User: Here are the sequences.
Target, an SRPBCC domain-containing protein from Bacteroidota: MESSNYHKTIEVIGNSRDAMKKISQINHWWKNDFSGRAEKLNDTFIVPFTAPSFVDFIVSEEIPGKKLVWKVTDCFLPWFQDKKEWNNTEVVFELSENKGKTRIDFTHVGLVPQMECFEVCQNGWNGHINALMKFINEGIGIPA
Starting minibinder, 63 residues: SSEEERKRIRDALIDIVSDLFSDVMPIQEYLVKKLGMSEEEGMKMFLPYFQFLNELFKKFKKI

Structure prediction before any mutation:
Amino acid sequence: MESSNYHKTIEVIGNSRDAMKKISQINHWWKNDFSGRAEKLNDTFIVPFTAPSFVDFIVSEEIPGKKLVWKVTDCFLPWFQDKKEWNNTEVVFELSENKGKTRIDFTHVGLVPQMECFEVCQNGWNGHINALMKFINEGIGIPA
Amino acid sequence: SSEEERKRIRDALIDIVSDLFSDVMPIQEYLVKKLGMSEEEGMKMFLPYFQFLNELFKKFKKI
Repeated sequence: MESSNYHKTIEVIGNSRDAMKKISQINHWWKNDFSGRAEKLNDTFIVPFTAPSFVDFIVSEEIPGKKLVWKVTDCFLPWFQDKKEWNNTEVVFELSENKGKTRIDFTHVGLVPQMECFEVCQNGWNGHINALMKFINEGIGIPA
Repeated sequence: SSEEERKRIRDALIDIVSDLFSDVMPIQEYLVKKLGMSEEEGMKMFLPYFQFLNELFKKFKKI
């Protein structure tokens, strides 16, 4: 599908419930100064980028050990013509456990090649998802 | 093969611009945090560079 969403699959050590708890510890793999909570249905949180940019999220779906969805409720992305380009897009984690390992399917629904930010956002997600894998497997978080 | 080589060049140039875009962000953060620049001043200073990088993306995608 030419307009497919950004997607990345990783495999990590351990069970899916522990992996999901670490996904919600955003300060260890994505942004050290995020604020709020990213774990339970209807939790809200803010991920600040280069100030004054930010993205606001709500946890719109949570199935323990299986699925976590963060819906973008507002953003400010000053680098692009559409400064709210992430609005109403969704960050989706789908987890499946097999023999002491967990597969994580990461999808950013709405992040498609036609978006102005696609290449920059893809580059950023590639790095952050690698950091998540290191955090889950090795306990190594990103620097403060 | 000629088309394959063109694709490799296009992809590499896009990757380079993506890395540059990401590298400029810490520089802006440094100026705001370490030099007492306001967030607004920092964004005004660096926005034209980000806009230039966005134009490079557009040009390289057409290779």
Where do they meet?

Expert: Two binder helices cover target loops carrying Thr50 to Pro52 and Pro78 to Phe80, plus a target helix bearing Glu119, Val120 and Asn123. All structures and effects here come from computed predictions, not measurements. Each trial mutates the best design so far and is compared with it.

User: Does Phe57Arg make the association less stable?

Expert: Yes, it is predicted to be less stable. Phe57, on binder helix 2, rests against target Glu119 and Val120. With arginine the model finds no reliable pose, perhaps because that aromatic packing goes. Phenylalanine stays.

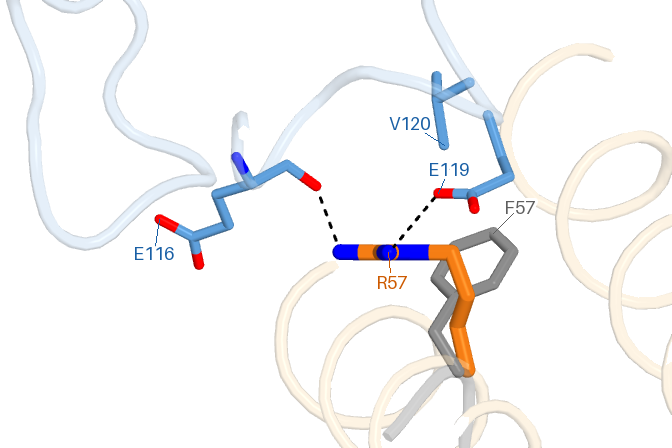
Phe57Arg near Glu116, Glu119 and Val120, with the old side chain gray, the new one orange and target residues blue. These views use one predicted model apiece and draw its polar contacts as dashes; the text follows the consensus of the predictions, so the two can differ.

User: How does binding shift, if at all, with Lys34Glu?

Expert: Predicted binding hardly shifts. Neither side chain at this helix 1 position touches the target steadily. Nearby, binder Glu29 trades target Thr50 for a salt bridge with target Lys31, without net benefit. The mutation is dropped.

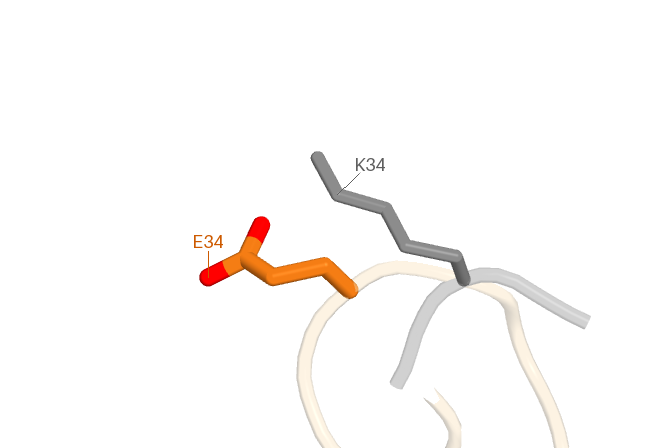
Lys34Glu, with no target residue close enough to draw.

User: Is my colleague right that Ser18Val binds more poorly?

Expert: No, it is predicted to bind more strongly, and it is kept. Ser18, on helix 1, touches target Asn123, while valine also reaches Glu119. Its small, branched, nonpolar side chain probably fills the space better, even though binder Glu29 loses hold of target Thr50.

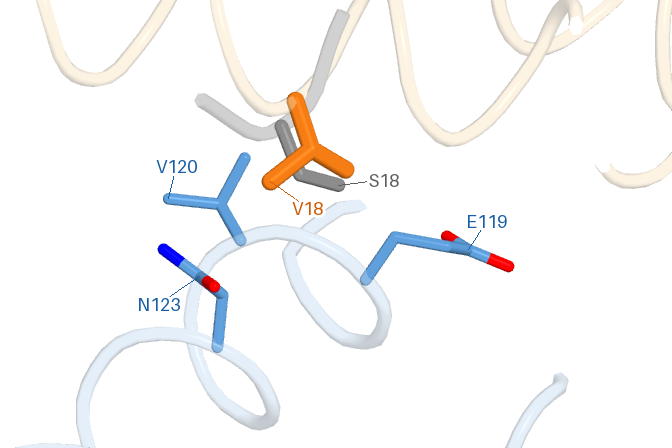
Ser18Val beside target Glu119, Val120 and Asn123.

User: With Lys61Arg, would the binder hold on more firmly?

Expert: No, far less firmly in the prediction, so lysine stays. Lys61, on helix 2, forms a salt bridge with target Glu119. Arginine keeps the charge yet yields no dependable complex, which the contacts don't explain.

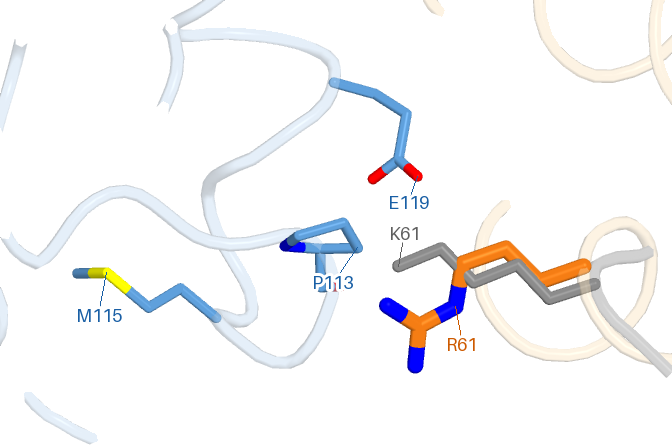
Lys61Arg laid onto the earlier pose, near target Pro113, Met115 and Glu119.

User: If the best design so far acquires Glu39Ala, which way does binding move?

Expert: Upward, the model predicts. Glu39, on helix 2, touches target Ala51; alanine touches both Ala51 and Pro52, and binder Glu29 returns to target Thr50. A small, uncharged group plausibly suits this nonpolar loop better. Ala39 joins Val18.

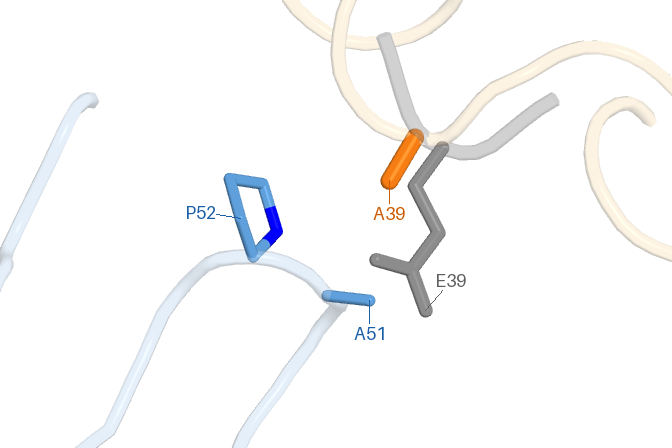
Glu39Ala beside target Ala51 and Pro52.

User: In what direction, if any, would Ile14Leu move binding?

Expert: Sharply downward, as modelled. Ile14, on helix 1, leans on target Glu119, and leucine leaves the placement uncertain. The two are the same size, so branching may matter. Isoleucine remains.

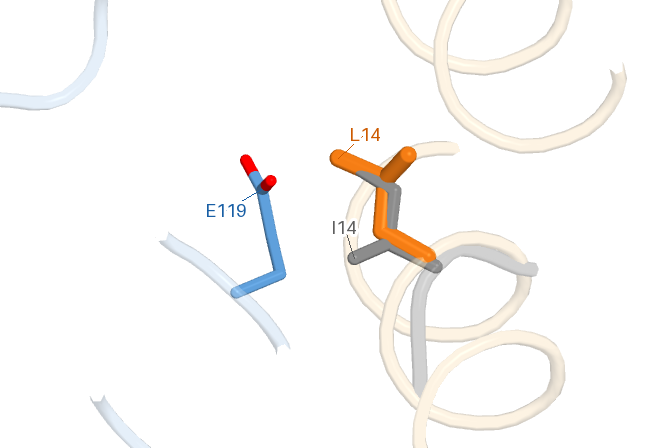
Ile14Leu laid onto the earlier pose, near target Glu119.

User: Does Glu29Asp make the association less stable?

Expert: No, predicted stability is about the same. Glu29, on helix 1, hydrogen-bonds to and packs against target Thr50, which the shorter aspartate only grazes. That contact seems dispensable, but the mutation isn't adopted.

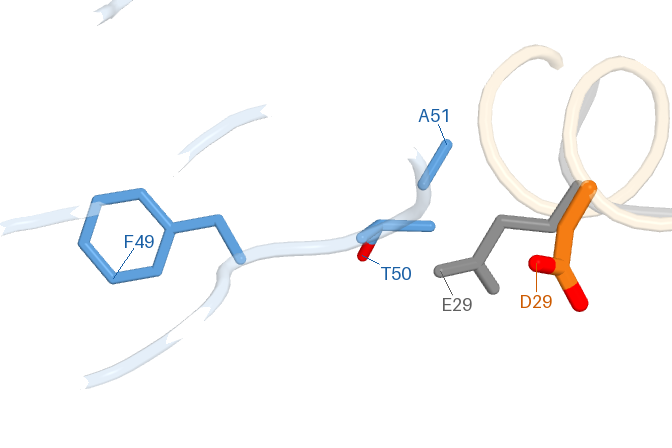
Glu29Asp near target Phe49, Thr50 and Ala51.

User: How does binding shift with Val18His?

Expert: Predicted binding falls steeply. Valine nestles against target Glu119 and Asn123, whereas histidine gives no credible pose. Its ring is probably too large where serine and valine both fit. Val18 stays.

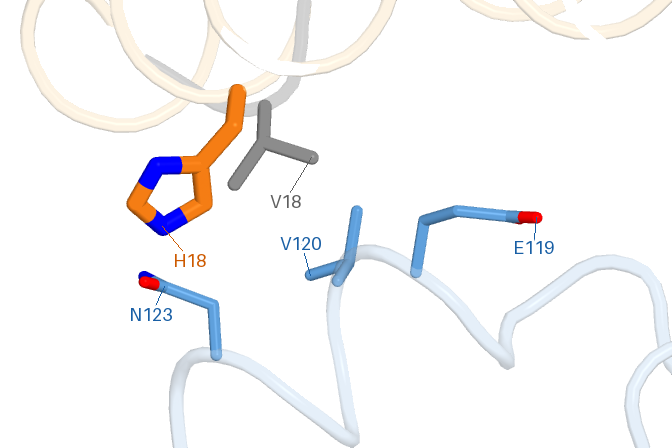
Val18His laid onto the earlier pose, near target Glu119, Val120 and Asn123.

User: My colleague expects Glu29Trp to bind more poorly. Do you agree?

Expert: Yes, far more poorly by prediction, so it is discarded. Glutamate's contact with target Thr50 gives way to an unresolved interface. Since aspartate is tolerated, tryptophan's bulk or lack of charge is a likelier cause than the lost hydrogen bond.

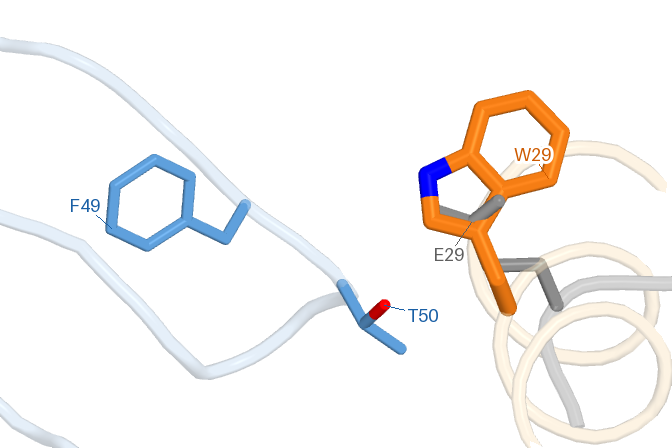
Glu29Trp laid onto the earlier pose, near target Phe49 and Thr50.

User: Would Gln28Tyr give a firmer hold?

Expert: No, the predicted hold is much weaker. Gln28, on helix 1, lies against target Thr50. With tyrosine the model cannot settle the complex, possibly because a rigid ring crowds that spot. Glutamine is retained.

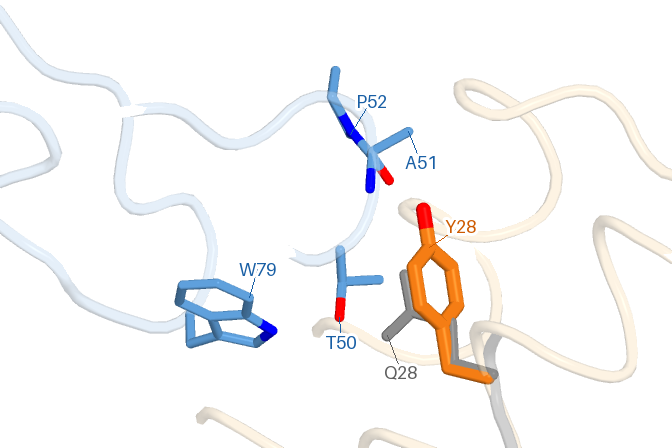
Gln28Tyr laid onto the earlier pose, near target Thr50, Ala51, Pro52 and Trp79.

User: Suppose the binder acquires Phe50Leu + Lys61Glu. Which way does binding go?

Expert: Far downward, by prediction, and neither is kept. On helix 2, Phe50 packs against target Trp79 and Lys61 pairs with target Glu119; the variant has no trustworthy pose. Losing a ring or facing acid with acid could each hurt, and this trial can't separate them.

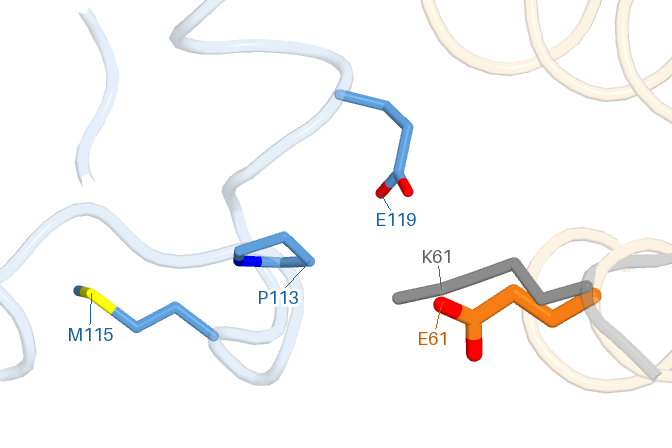
Lys61Glu laid onto the earlier pose, near target Pro113, Met115 and Glu119.

User: In what direction would Phe57His move binding?

Expert: Steeply downward in the model. Histidine replaces the ring lying on target Glu119 and Val120 with a smaller, more polar one, which may pack less well. No convincing pose emerges, and Phe57 stays.

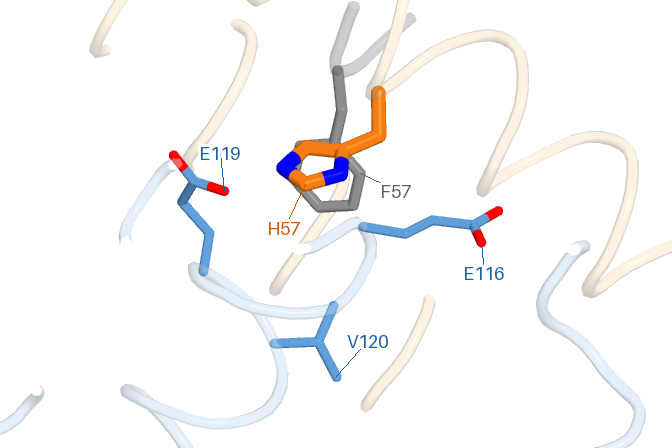
Phe57His near target Glu116, Glu119 and Val120.

User: Does Phe50Tyr destabilize the association?

Expert: Yes, the predicted loss is large. Tyrosine adds only a hydroxyl to the ring touching target Trp79, yet the pose becomes unreliable. There may be no room or partner for that polar group. Phe50 remains.

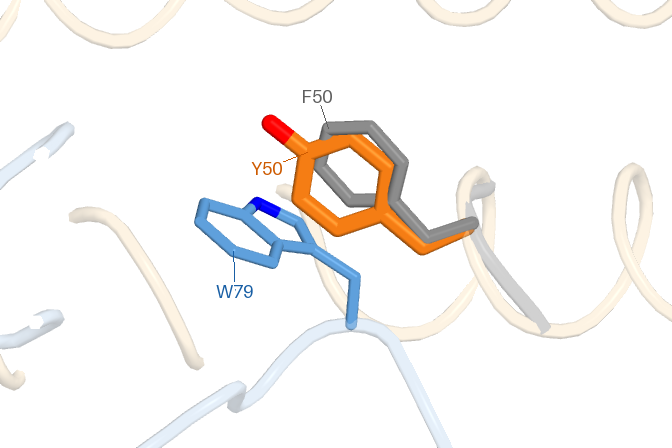
Phe50Tyr laid onto the earlier pose, near target Trp79.

User: How does binding shift with Met43Phe + Phe50Asn?

Expert: Predicted binding drops greatly, so both are dropped. Met43, on helix 2, fits against target Pro52, Pro78 and Trp79, and Phe50 shares that tryptophan. The pair gives no clear pose; either a stiffer residue 43 or a polar residue 50 could be responsible.

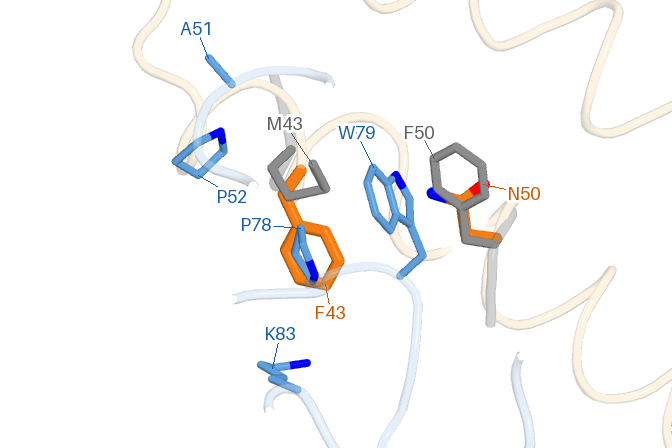
Met43Phe + Phe50Asn laid onto the earlier pose, near target Ala51, Pro52, Pro78, Trp79 and Lys83.

User: Is Met25Tyr the poorer binder, as my colleague thinks?

Expert: Yes, much poorer according to the model. Met25, on helix 1, packs against target Trp79, while tyrosine leaves the docking in doubt. A flexible, nonpolar chain probably follows the indole surface better. Methionine stays.

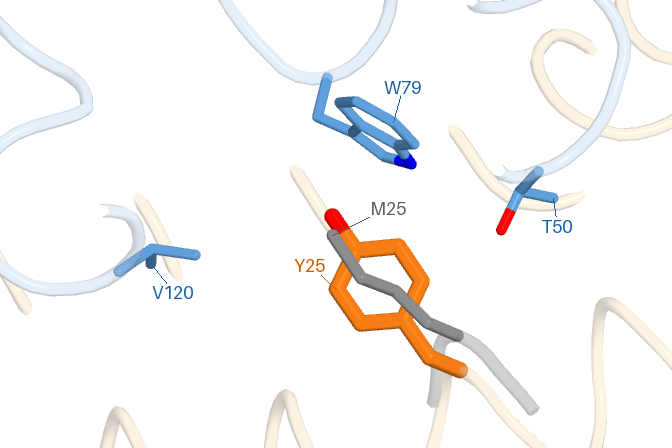
Met25Tyr laid onto the earlier pose, near target Thr50, Trp79 and Val120.

User: With Val18 and Ala39 present, would Phe57Arg hold more firmly?

Expert: Yes, more firmly in the prediction, and it is carried forward. Arginine gives up target Val120 but still packs on Glu119, adding a salt bridge to it and a hydrogen bond to Glu116's backbone. Binder Val18 now covers Val120, which may explain why this mutation fares differently than in the starting design. Some packing is lost elsewhere, including binder Met43's on target Trp79.

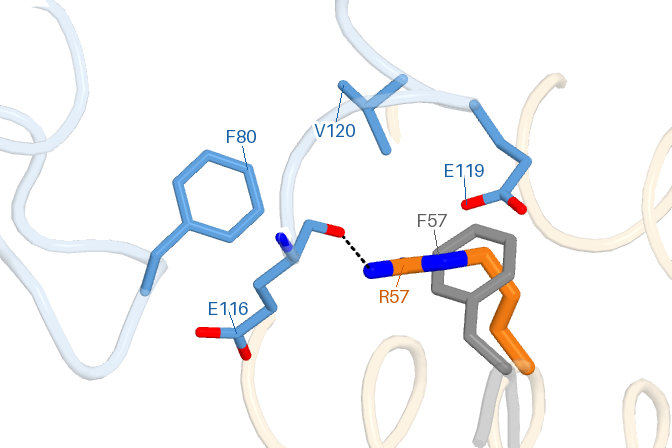
Phe57Arg near target Phe80, Glu116, Glu119 and Val120.

User: If the binder acquires Met25Asp, which way does binding move?

Expert: Far downward, the model suggests. Methionine's packing on target Trp79 is replaced by no stable placement at all. A short, charged group is probably a poor neighbor for the indole, so Met25 stays.

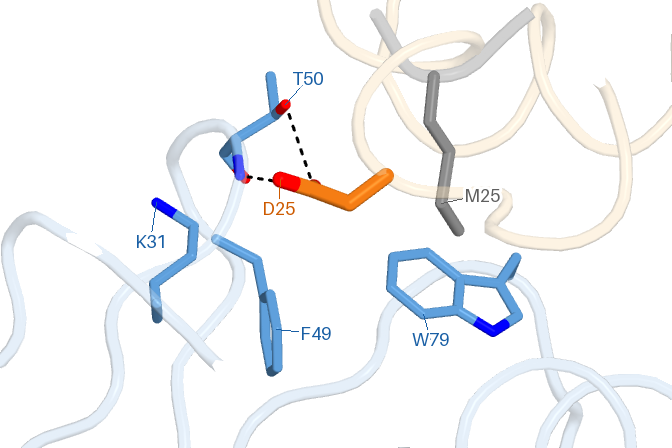
Met25Asp laid onto the earlier pose, near target Lys31, Phe49, Thr50 and Trp79.

User: In what direction would Glu29Asp + Lys61Arg move binding?

Expert: Upward, as predicted, and both are kept. Glu29 pairs with target Lys31 but sits near target Asp33, a like charge; aspartate leaves both and just brushes Thr50. Arg61 keeps the salt bridge to target Glu119, packs on Glu116 and hydrogen-bonds to the backbone of Met115 and Glu116. Binder Met43 regains target Trp79, though binder Glu55 nears the like-charged Glu116. Neither mutation helps alone in earlier designs, and neither is isolated here, so the credit can't be divided.

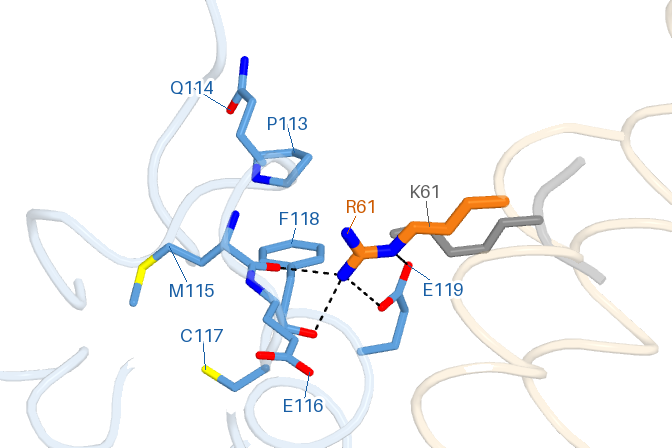
Lys61Arg beside the target stretch from Pro113 to Glu119.

User: Does Met43Leu make the association less stable?

Expert: No, computed stability is comparable. Leucine keeps target Pro52 and Pro78 but loses Trp79. Binder Gln28 gains a hydrogen bond to target Ala51's backbone and binder Ala39 touches Pro52, perhaps compensating. Met43 stays.

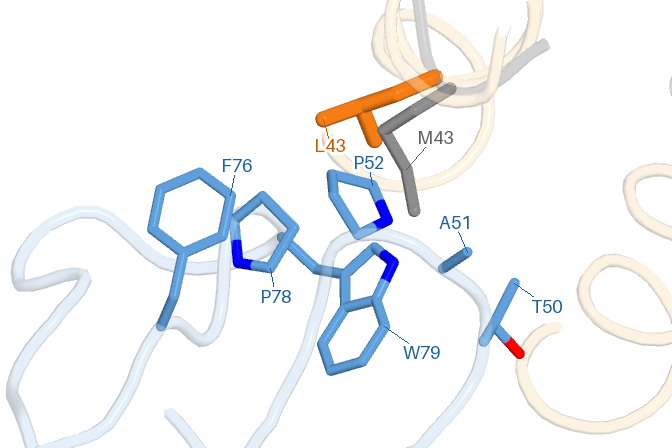
Met43Leu near target Thr50, Ala51, Pro52, Phe76, Pro78 and Trp79.

User: Which design is best overall?

Expert: The one carrying Ser18Val + Glu29Asp + Glu39Ala + Phe57Arg + Lys61Arg. It is predicted to bind far better than the start, with a confidently modelled interface.
Final sequence: SSEEERKRIRDALIDIVVDLFSDVMPIQDYLVKKLGMSAEEGMKMFLPYFQFLNELRKKFRKI

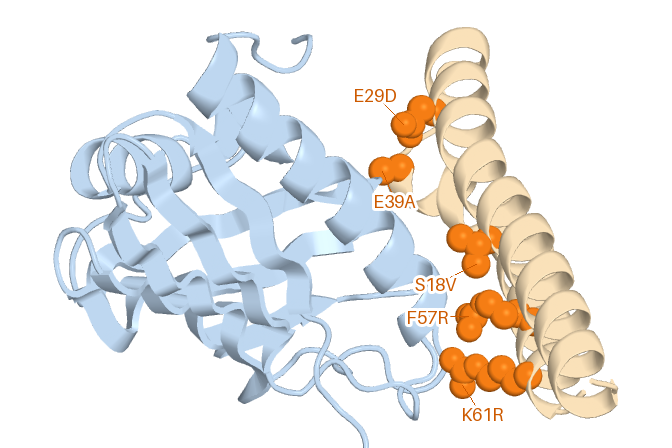
The whole final complex, target pale blue and binder pale orange, with side chains that differ from the start as orange spheres.

User: What does this target want from a binder?

Expert: The predictions favor nonpolar cover for target Trp79, supplied by binder Phe21, Met25, Met43 and Phe50, with Asn54 hydrogen-bonding to its backbone. Leucine also serves at binder position 43, and alanine at 39 suits the target's Ala51 loop. Against the target helix, they favor isoleucine at 14 and valine at 18.

Around target Glu116 and Glu119, they favor positive charge from binder Arg57, Lys58 and Arg61. The arginines depend on context: Arg57 helps with Val18 and Ala39 present, and Arg61 appears in an improvement only alongside Arg57 and Asp29.

They disfavor bulky rings at binder positions 18, 25, 28 and 29, aspartate at 25 and histidine at 57. Even modest swaps, leucine at 14 or tyrosine at 50, are predicted to be very costly.